Client: A cysteine catches my eye here, set on a helix beside a site crowded with glutamates. It belongs to my target, a four-helix bundle protein from Bacteroidota, possibly one domain of something larger.

The target sequence is: MEDLRKEAGLIQEYCEIVCSENPDEIQERIRCLTAYLARTAFMLKEAKSMLRRKKSLEIGETIIKIAKENFLSAKAQNALVDCIANEENELVDWLDRLNACCTHQIDAMRSLLSYEKENLRITKTGY

My starting nanobody is: EVQLVESGGGLVQPGGSLRLSCAASGFIFSYAPMSWVRQAPGKGLEWVSYIGPLGSYANYADSVKGRFTISRDNSKNTLYLQMNSLRAEDTASYYCARNKASPHSFDVWGQGTLVTVSS

Folding the sequences together gives this model.
């Protein structure tokens, strides 16, 4: 859990850095984000596994038993179990948004790279 | 805790060379862009060089282009600055720094290593 949060924090910090219009910097940014996209997908899988394990603990099972004994809906039962896994849910949500952020930044950087390459070609050749 | 420790400074004659090292610990080094920043005696801070997390993009202050080379070894958690053709103007304390979200903004600094270029 702590190691995943530390790694997510570093990826988050990198995504917050303003990238220049230099094509070489943009190319490195895309390579980093592509690696982070794959890495955050794996980290999300691990966080979801932690979430499932937390919900399967004796405490989670006891909460479901009590909720059924009080005739709560399945939706209400799941909401109660989710309360015991708040930290796991927060990590899953963060990694999901971070993975999406990597995707969107890659798309934006590819567009910017295409534009900057056209500008350099025009400037270098005089066209 | 996050730490950056510089080494490799010393006294060198004009035209000489030095290689600075910065050992990083307490964070995933390969995720962070890094910089070298220097401070000449009695002067303000001057950014020297930047390197991206993969080491595939680097940028330099005009005053050091062609003479200094920044590099990193992510397997050793180490940042380097190769300084060639040293001049008296390069005399400074050299700091490695971890870049933050804004350009030339840094959140972790080393203690510095002194480079003196003198006859």
């Amino acid at each position: 859990m702590e190691d995943l949060r530390k790694e997510a924090g570093l990826i988050q910090e990198y995504c917050e850095i303003v990238c220049s219009e230099n094509p070489d910097e943009i190319q490195e940014r895309i390579r980093c984000l592509t690696a982070y996209l794959a890495r955050t997908a794996f980290m999300l899988k691990e966080a979801k596994s932690m979430l499932r394990r937390k919900k399967s603990l004796e405490i989670g099972e006891t909460i479901i038993k009590i909720a059924k004994e009080n005739f709560l809906s399945a939706k209400a039962q799941n909401a109660l179990v989710d309360c015991i896994a708040n930290e796991e849910n927060e990590l899953v949500d963060w990694l999901d948004r971070l993975n999406a952020c990597c995707t969107h930044q890659i798309d934006a950087m590819r567009s910017l790279l295409s534009y900057e390459k056209e500008n350099l070609r025009i400037t270098k050749t005089g066209y | 805790e996050v730490q950056l420790v510089e080494s490799g400074g010393g006294l060198v004659q004009p035209g000489g060379s030095l290689r600075l090292s910065c050992a990083a610990s307490g964070f995933i080094f390969s995720y962070a862009p890094m910089s070298w920043v220097r401070q000449a005696p009695g002067k303000g801070l001057e950014w020297v060089s930047y390197i991206g997390p993969l080491g595939s993009y680097a940028n330099y202050a005009d005053s050091v282009k062609g003479r200094f080379t920044i590099s990193r070894d992510n397997s050793k958690n180490t940042l380097y600055l190769q300084m060639n053709s040293l001049r008296a103007e390069d005399t400074a304390s050299y700091y490695c720094a971890r870049n933050k979200a804004s350009p030339h903004s840094f959140d972790v600094w080393g203690q510095g290593t002194l480079v003196t270029v003198s006859s």

Consultant: That is target Cys32, numbering each chain sequentially rather than by an antibody scheme. All the structures and binding effects we discuss are predicted by computation, and none is measured in a laboratory. Each variant is compared with the parent, the best design up to that point.

Client: What happens with P53T and L54K together in CDR2?

Consultant: The predicted effect is strongly negative. In the parent, binder Pro53 rests against target Tyr14 and Cys32, and binder Leu54 against target Glu28, Arg31 and Cys32. The variant has no dependable bound pose. Polar replacements may suit this partly nonpolar patch poorly, though the pair cannot tell us which mutation matters.

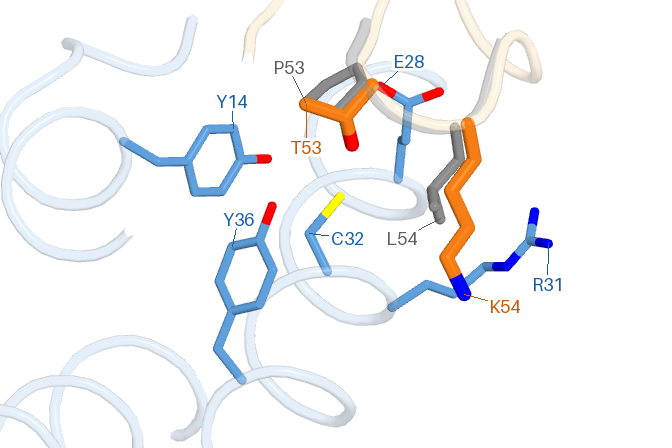
P53T and L54K are laid onto the parent's pose near target Tyr14, Glu28, Arg31 and Cys32, with old side chains gray, new ones orange and target residues blue. Here and below, any dashes link polar atoms that lie close in one sampled model; a bond that most other predictions lack is treated as absent in the text.

Client: And Y57T, further along that loop?

Consultant: It has a negative predicted effect. Binder Tyr57 lies against target Asp24, Glu25 and Glu28, with a backbone hydrogen bond to Glu28. Thr57 instead hydrogen-bonds to target Glu13 in a different pose. Threonine probably cannot cover the surface that the ring does.

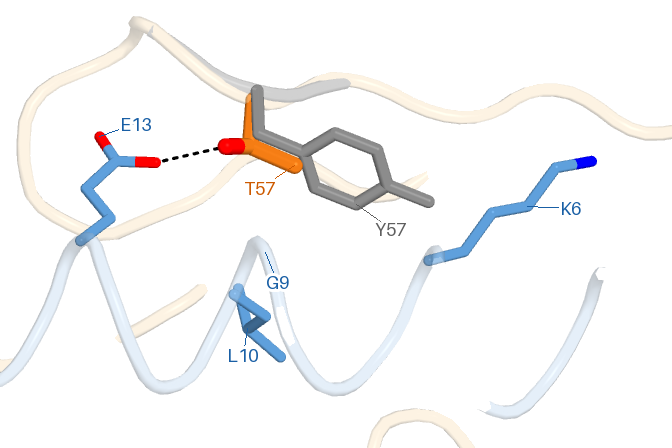
Y57T is shown with the old binder laid onto the new pose, near target Leu10 and Glu13.

Client: What about L54K alone?

Consultant: Here the predicted effect is negative. The nanobody repositions, and Lys54 trades leucine's packing around target Cys32 for a backbone hydrogen bond to target Glu13 and a salt bridge with Glu16. That charge pairing apparently does not repay the loss. The earlier pair fares worse still, suggesting that P53T adds harm of its own.

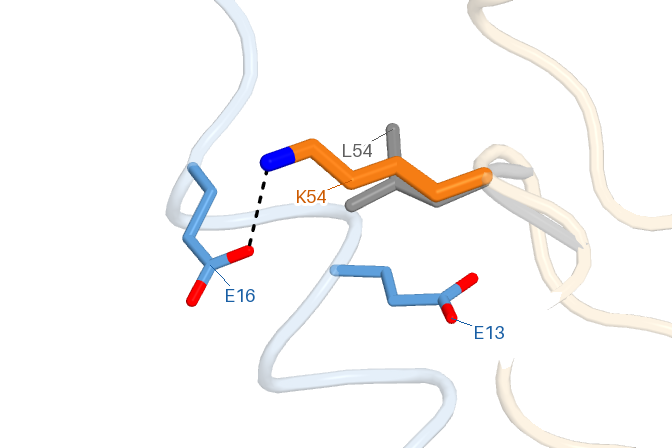
L54K is shown with the old binder laid onto the new pose, beside target Glu13 and Glu16.

Client: Suppose S30G in CDR1 comes with Y57W?

Consultant: Their joint predicted effect is negative. Binder position 30 only grazes target Tyr36 either way, and Trp57 keeps tyrosine's contacts with target Asp24, Glu25 and Glu28. The contacts don't explain the decline, and either mutation could be responsible.

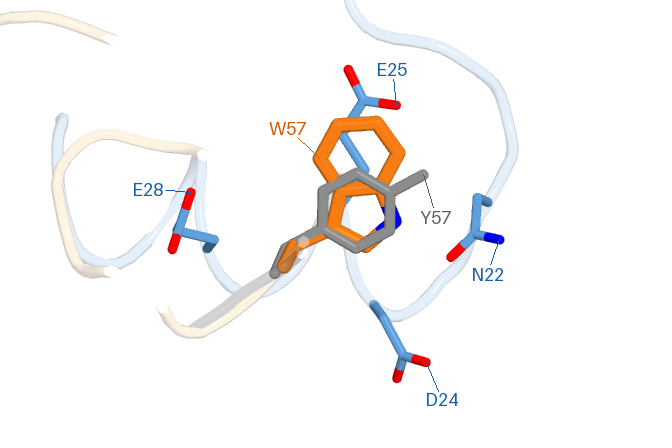
Y57W is shown beside target Asn22, Asp24, Glu25 and Glu28.

Client: How does S56N in CDR2 fare?

Consultant: The predicted effect is neutral. Asn56 keeps the backbone hydrogen bond and packing with target Glu28, but drops serine's side-chain hydrogen bonds to Glu28 and Arg31. Binder Tyr57 also gives up Glu28 and meets target Asn22. Those serine bonds seem dispensable, but the parent stays.

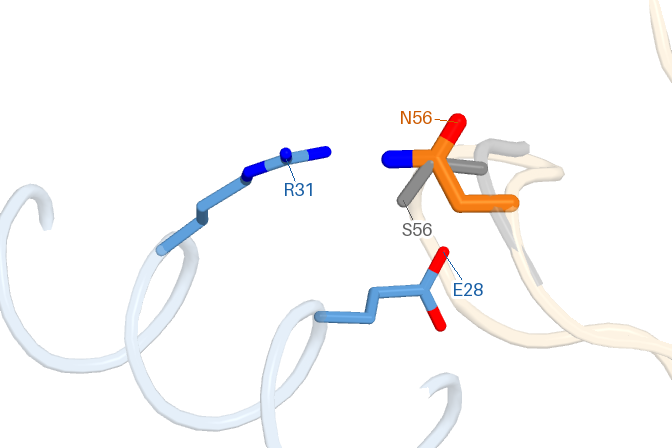
S56N is shown with target Glu28 and Arg31.

Client: And I28F in CDR1?

Consultant: Essentially no effect is predicted. Binder Phe28 leans on target Glu7 and Leu10 just as isoleucine does, while binder Tyr57 picks up a hydrogen bond to target Glu25. This spot appears to accept either hydrophobic shape, and Ile28 remains.

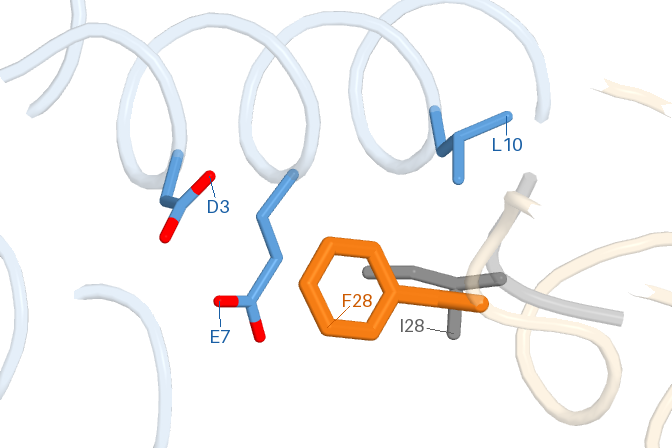
I28F is shown near target Asp3, Glu7 and Leu10.

Client: What of P53N combined with R98M in CDR3?

Consultant: A large negative effect is predicted. No reliable pose emerges. In the parent, binder Arg98 only brushes target Leu10, whereas Pro53 sits on target Tyr14 and Cys32. I suspect the loss of proline's rigid, nonpolar ring, but neither variant at position 53 changes it alone.

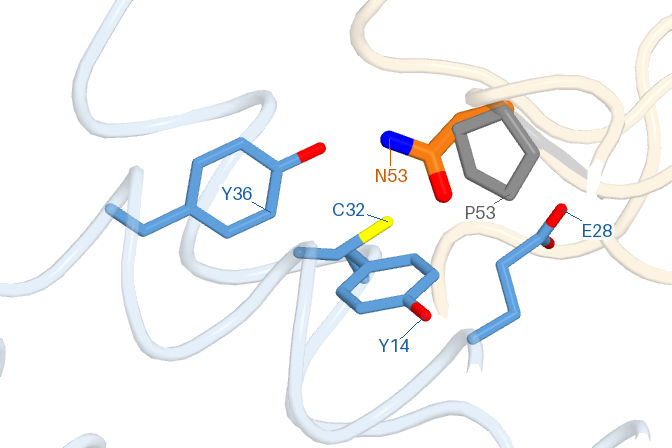
P53N is laid onto the parent's pose among target Tyr14, Glu28, Cys32 and Tyr36.

Client: Then R98K by itself?

Consultant: Its predicted effect is negligible. Lys98 forms a salt bridge with target Glu13, where arginine merely skims Leu10, and binder Tyr57 gains a hydrogen bond to target Glu25. Salt bridges near solvent often earn little, since both partners give up water. The mutation is not kept.

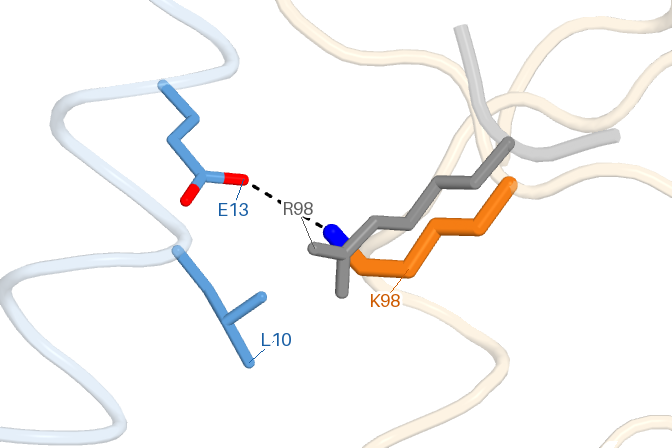
R98K is shown with target Leu10 and Glu13.

Client: What does P103R in CDR3 do?

Consultant: The predicted effect is positive, and this variant becomes the parent. Binder Pro103 has no lasting contact, but Arg103 makes a salt bridge with target Glu25. Binder Lys100 now touches target Glu13, and Tyr57 shifts its packing from target Glu28 to Asn22. A long, positively charged side chain plausibly suits this acidic edge, and removing proline may also let the loop adjust.

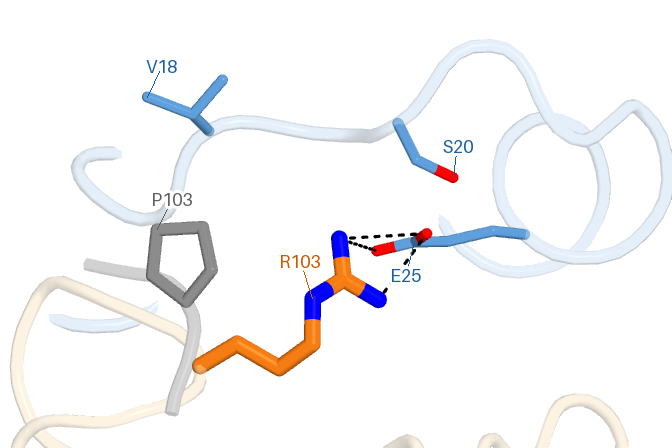
P103R is shown near target Val18, Ser20 and Glu25.

Client: On that parent, how about I28Y with L54R?

Consultant: Together they have a strongly negative predicted effect. Yet binder Tyr28 still meets target Glu7 and Leu10, and Arg54 keeps leucine's contacts with target Glu28, Arg31 and Cys32. Binder Tyr57 regains its packing on Glu28, while Lys100 loses target Glu13. These shifts hardly explain so large a drop. A positive charge beside target Arg31 may be unwelcome, which would fit L54K too, but I28Y could contribute.

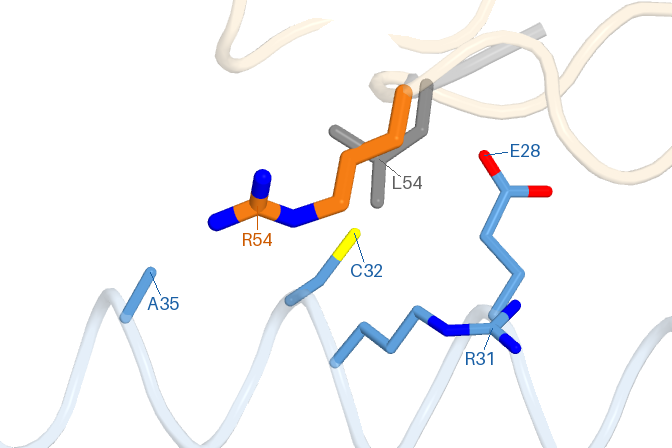
L54R is shown among target Glu28, Arg31, Cys32 and Ala35.

Client: And S30N with R103Y?

Consultant: This pair's predicted effect is negative. Binder Asn30, like serine, scarcely reaches target Tyr36. Tyr103 offers target Glu25 a hydrogen bond in place of the salt bridge. Binder Leu54 loses a backbone hydrogen bond to target Glu28, and Tyr57 moves its packing from Asn22 back to Glu28. Losing arginine is a plausible cause, though S30N is not ruled out.

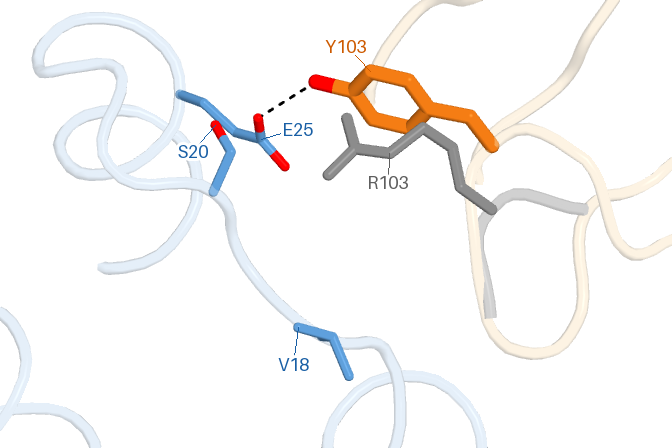
R103Y is shown near target Val18, Ser20 and Glu25.

Client: What about Y31K in CDR1 plus S102F in CDR3?

Consultant: The predicted effect is sharply negative. The parent's Tyr31 hydrogen-bonds to target Glu7 and nestles against Leu10, Ile11 and Tyr36, while its Ser102 hardly touches target Ile17. The variant finds no convincing pose. Lysine's charge probably fits that hydrophobic patch badly, although the added bulk at 102 could also interfere.

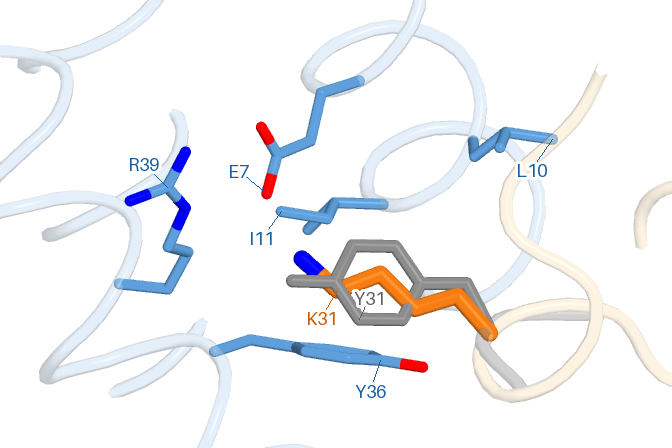
Y31K is laid onto the parent's pose near target Glu7, Leu10, Ile11 and Tyr36.

Client: How does Y57N come out?

Consultant: Its predicted effect is heavily negative. Binder Tyr57 spans target Asn22, Asp24 and Glu25, with its backbone bonded to Glu28, whereas Asn57 leaves the pose unresolved. As with threonine, a small polar side chain seems unable to replace the broad ring.

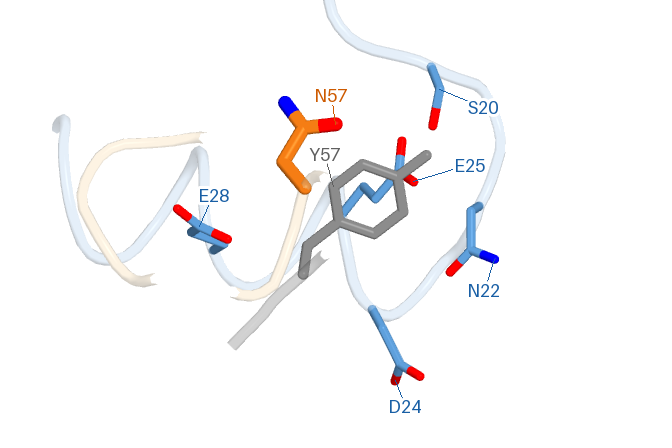
Y57N is shown with target Asn22, Asp24, Glu25 and Glu28.

Client: And Y31L together with A101K in CDR3?

Consultant: On balance the predicted effect is neutral, so the parent stands. Binder Leu31 loses the hydrogen bond to target Glu7 but preserves the packing on Glu7, Leu10, Ile11 and Tyr36. Lys101 forms a salt bridge with target Glu16, which alanine only grazes. Binder Tyr57 regains packing on target Glu28, and Pro33 leaves target Ile17. Hydrophobic coverage may be what position 31 chiefly needs, though a gain at 101 could mask a loss there.

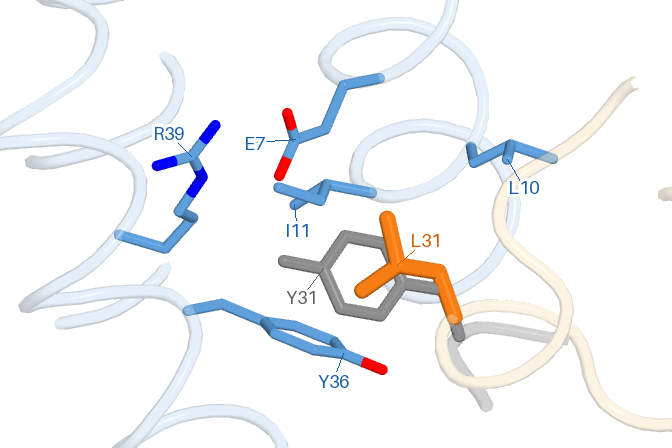
Y31L is shown near target Glu7, Leu10, Ile11 and Tyr36.

Client: What happens with P33Y in CDR1 and A101F?

Consultant: A positive effect is predicted, and both mutations enter the parent. Binder Tyr33 keeps proline's packing on target Tyr14 and Ile17 and adds a hydrogen bond to Glu25, while Phe101 only skims target Glu16 and Ile17. Binder Tyr50 now packs against and hydrogen-bonds to Glu25, and Lys100 forms a salt bridge with target Glu13. Binder Arg103 loses its salt bridge, and Leu54 its backbone bond to target Glu28. The contacts point toward Tyr33, whose ring and hydroxyl suit this mixed surface, but its share is not isolated.

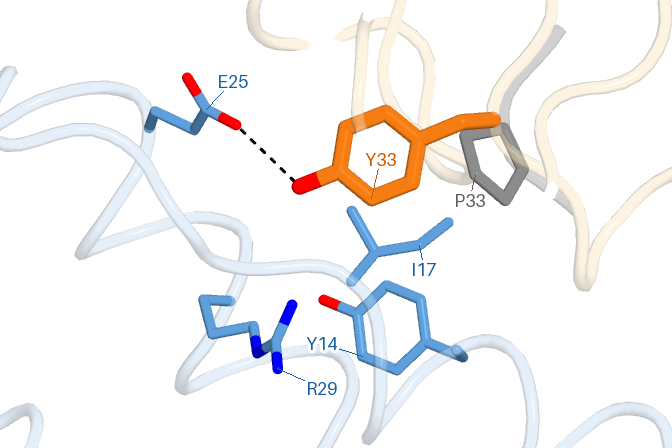
P33Y is shown with target Tyr14, Ile17, Glu25 and Arg29.

Client: And S30Y with Y33F?

Consultant: For these, the predicted effect is negative and large. The pose changes: binder Phe33 lies on target Leu10, Tyr14 and Tyr36, away from Ile17 and Glu25. Binder Tyr30 takes over the Ile17 packing and the Glu25 hydrogen bond, far from serine's faint contact with Tyr36. The missing hydroxyl at 33, the new ring at 30, or both may drive the rearrangement.

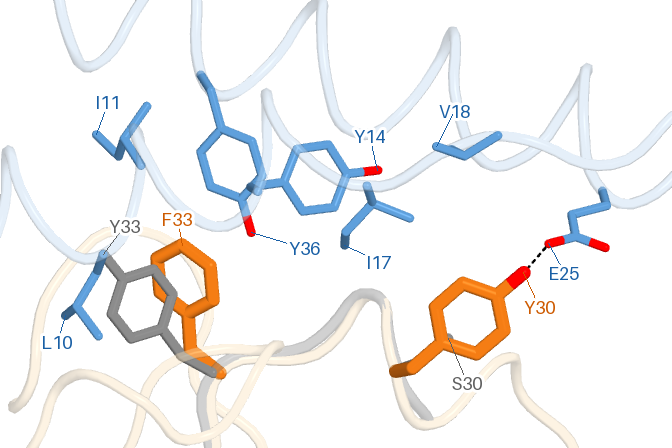
S30Y and Y33F are shown with the old binder laid onto the new pose, near target Leu10, Tyr14, Ile17, Glu25 and Tyr36.

Client: Which design is best overall?

Consultant: The one carrying P33Y, A101F and P103R. It is predicted to be far better than the start, with moderate confidence in its interface.

Its sequence is: EVQLVESGGGLVQPGGSLRLSCAASGFIFSYAYMSWVRQAPGKGLEWVSYIGPLGSYANYADSVKGRFTISRDNSKNTLYLQMNSLRAEDTASYYCARNKFSRHSFDVWGQGTLVTVSS

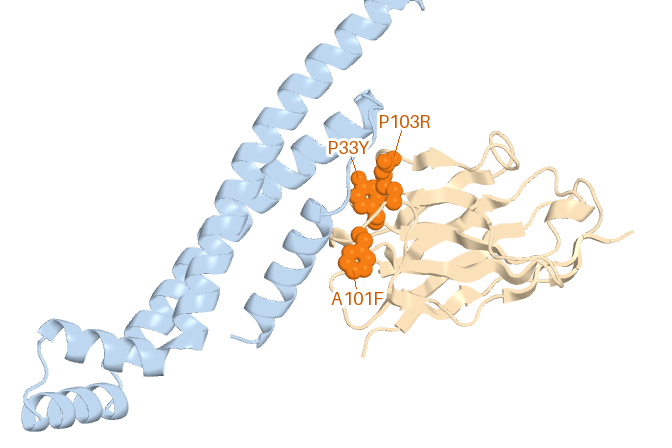
The final complex shows the target in pale blue, the binder in pale orange and the side chains that differ from the start as orange spheres.

Client: So what does this target want from a binder?

Consultant: The predictions favor nonpolar packing bordered by partners for the glutamates. That means hydrophobic side chains at binder positions 28 and 31 over target Leu10, and binder Pro53 and Leu54 against target Cys32. The backbone of binder residues 55 to 57 bonds to target Glu28, with tyrosine preferred at 57. Binder Tyr33 and Tyr50 hydrogen-bond to target Glu25, and Lys100 pairs with target Glu13. Arginine is favored at binder position 103, where it ends up against target Ser20 and the backbone of Val18.

The predictions disfavor small polar residues at binder position 57 and positive charge at 54. On evidence from paired mutations only, they also discourage polar replacements at 53 and lysine at 31. Acidic as this site is, a new salt bridge does not reliably improve predicted binding, especially when it costs existing packing.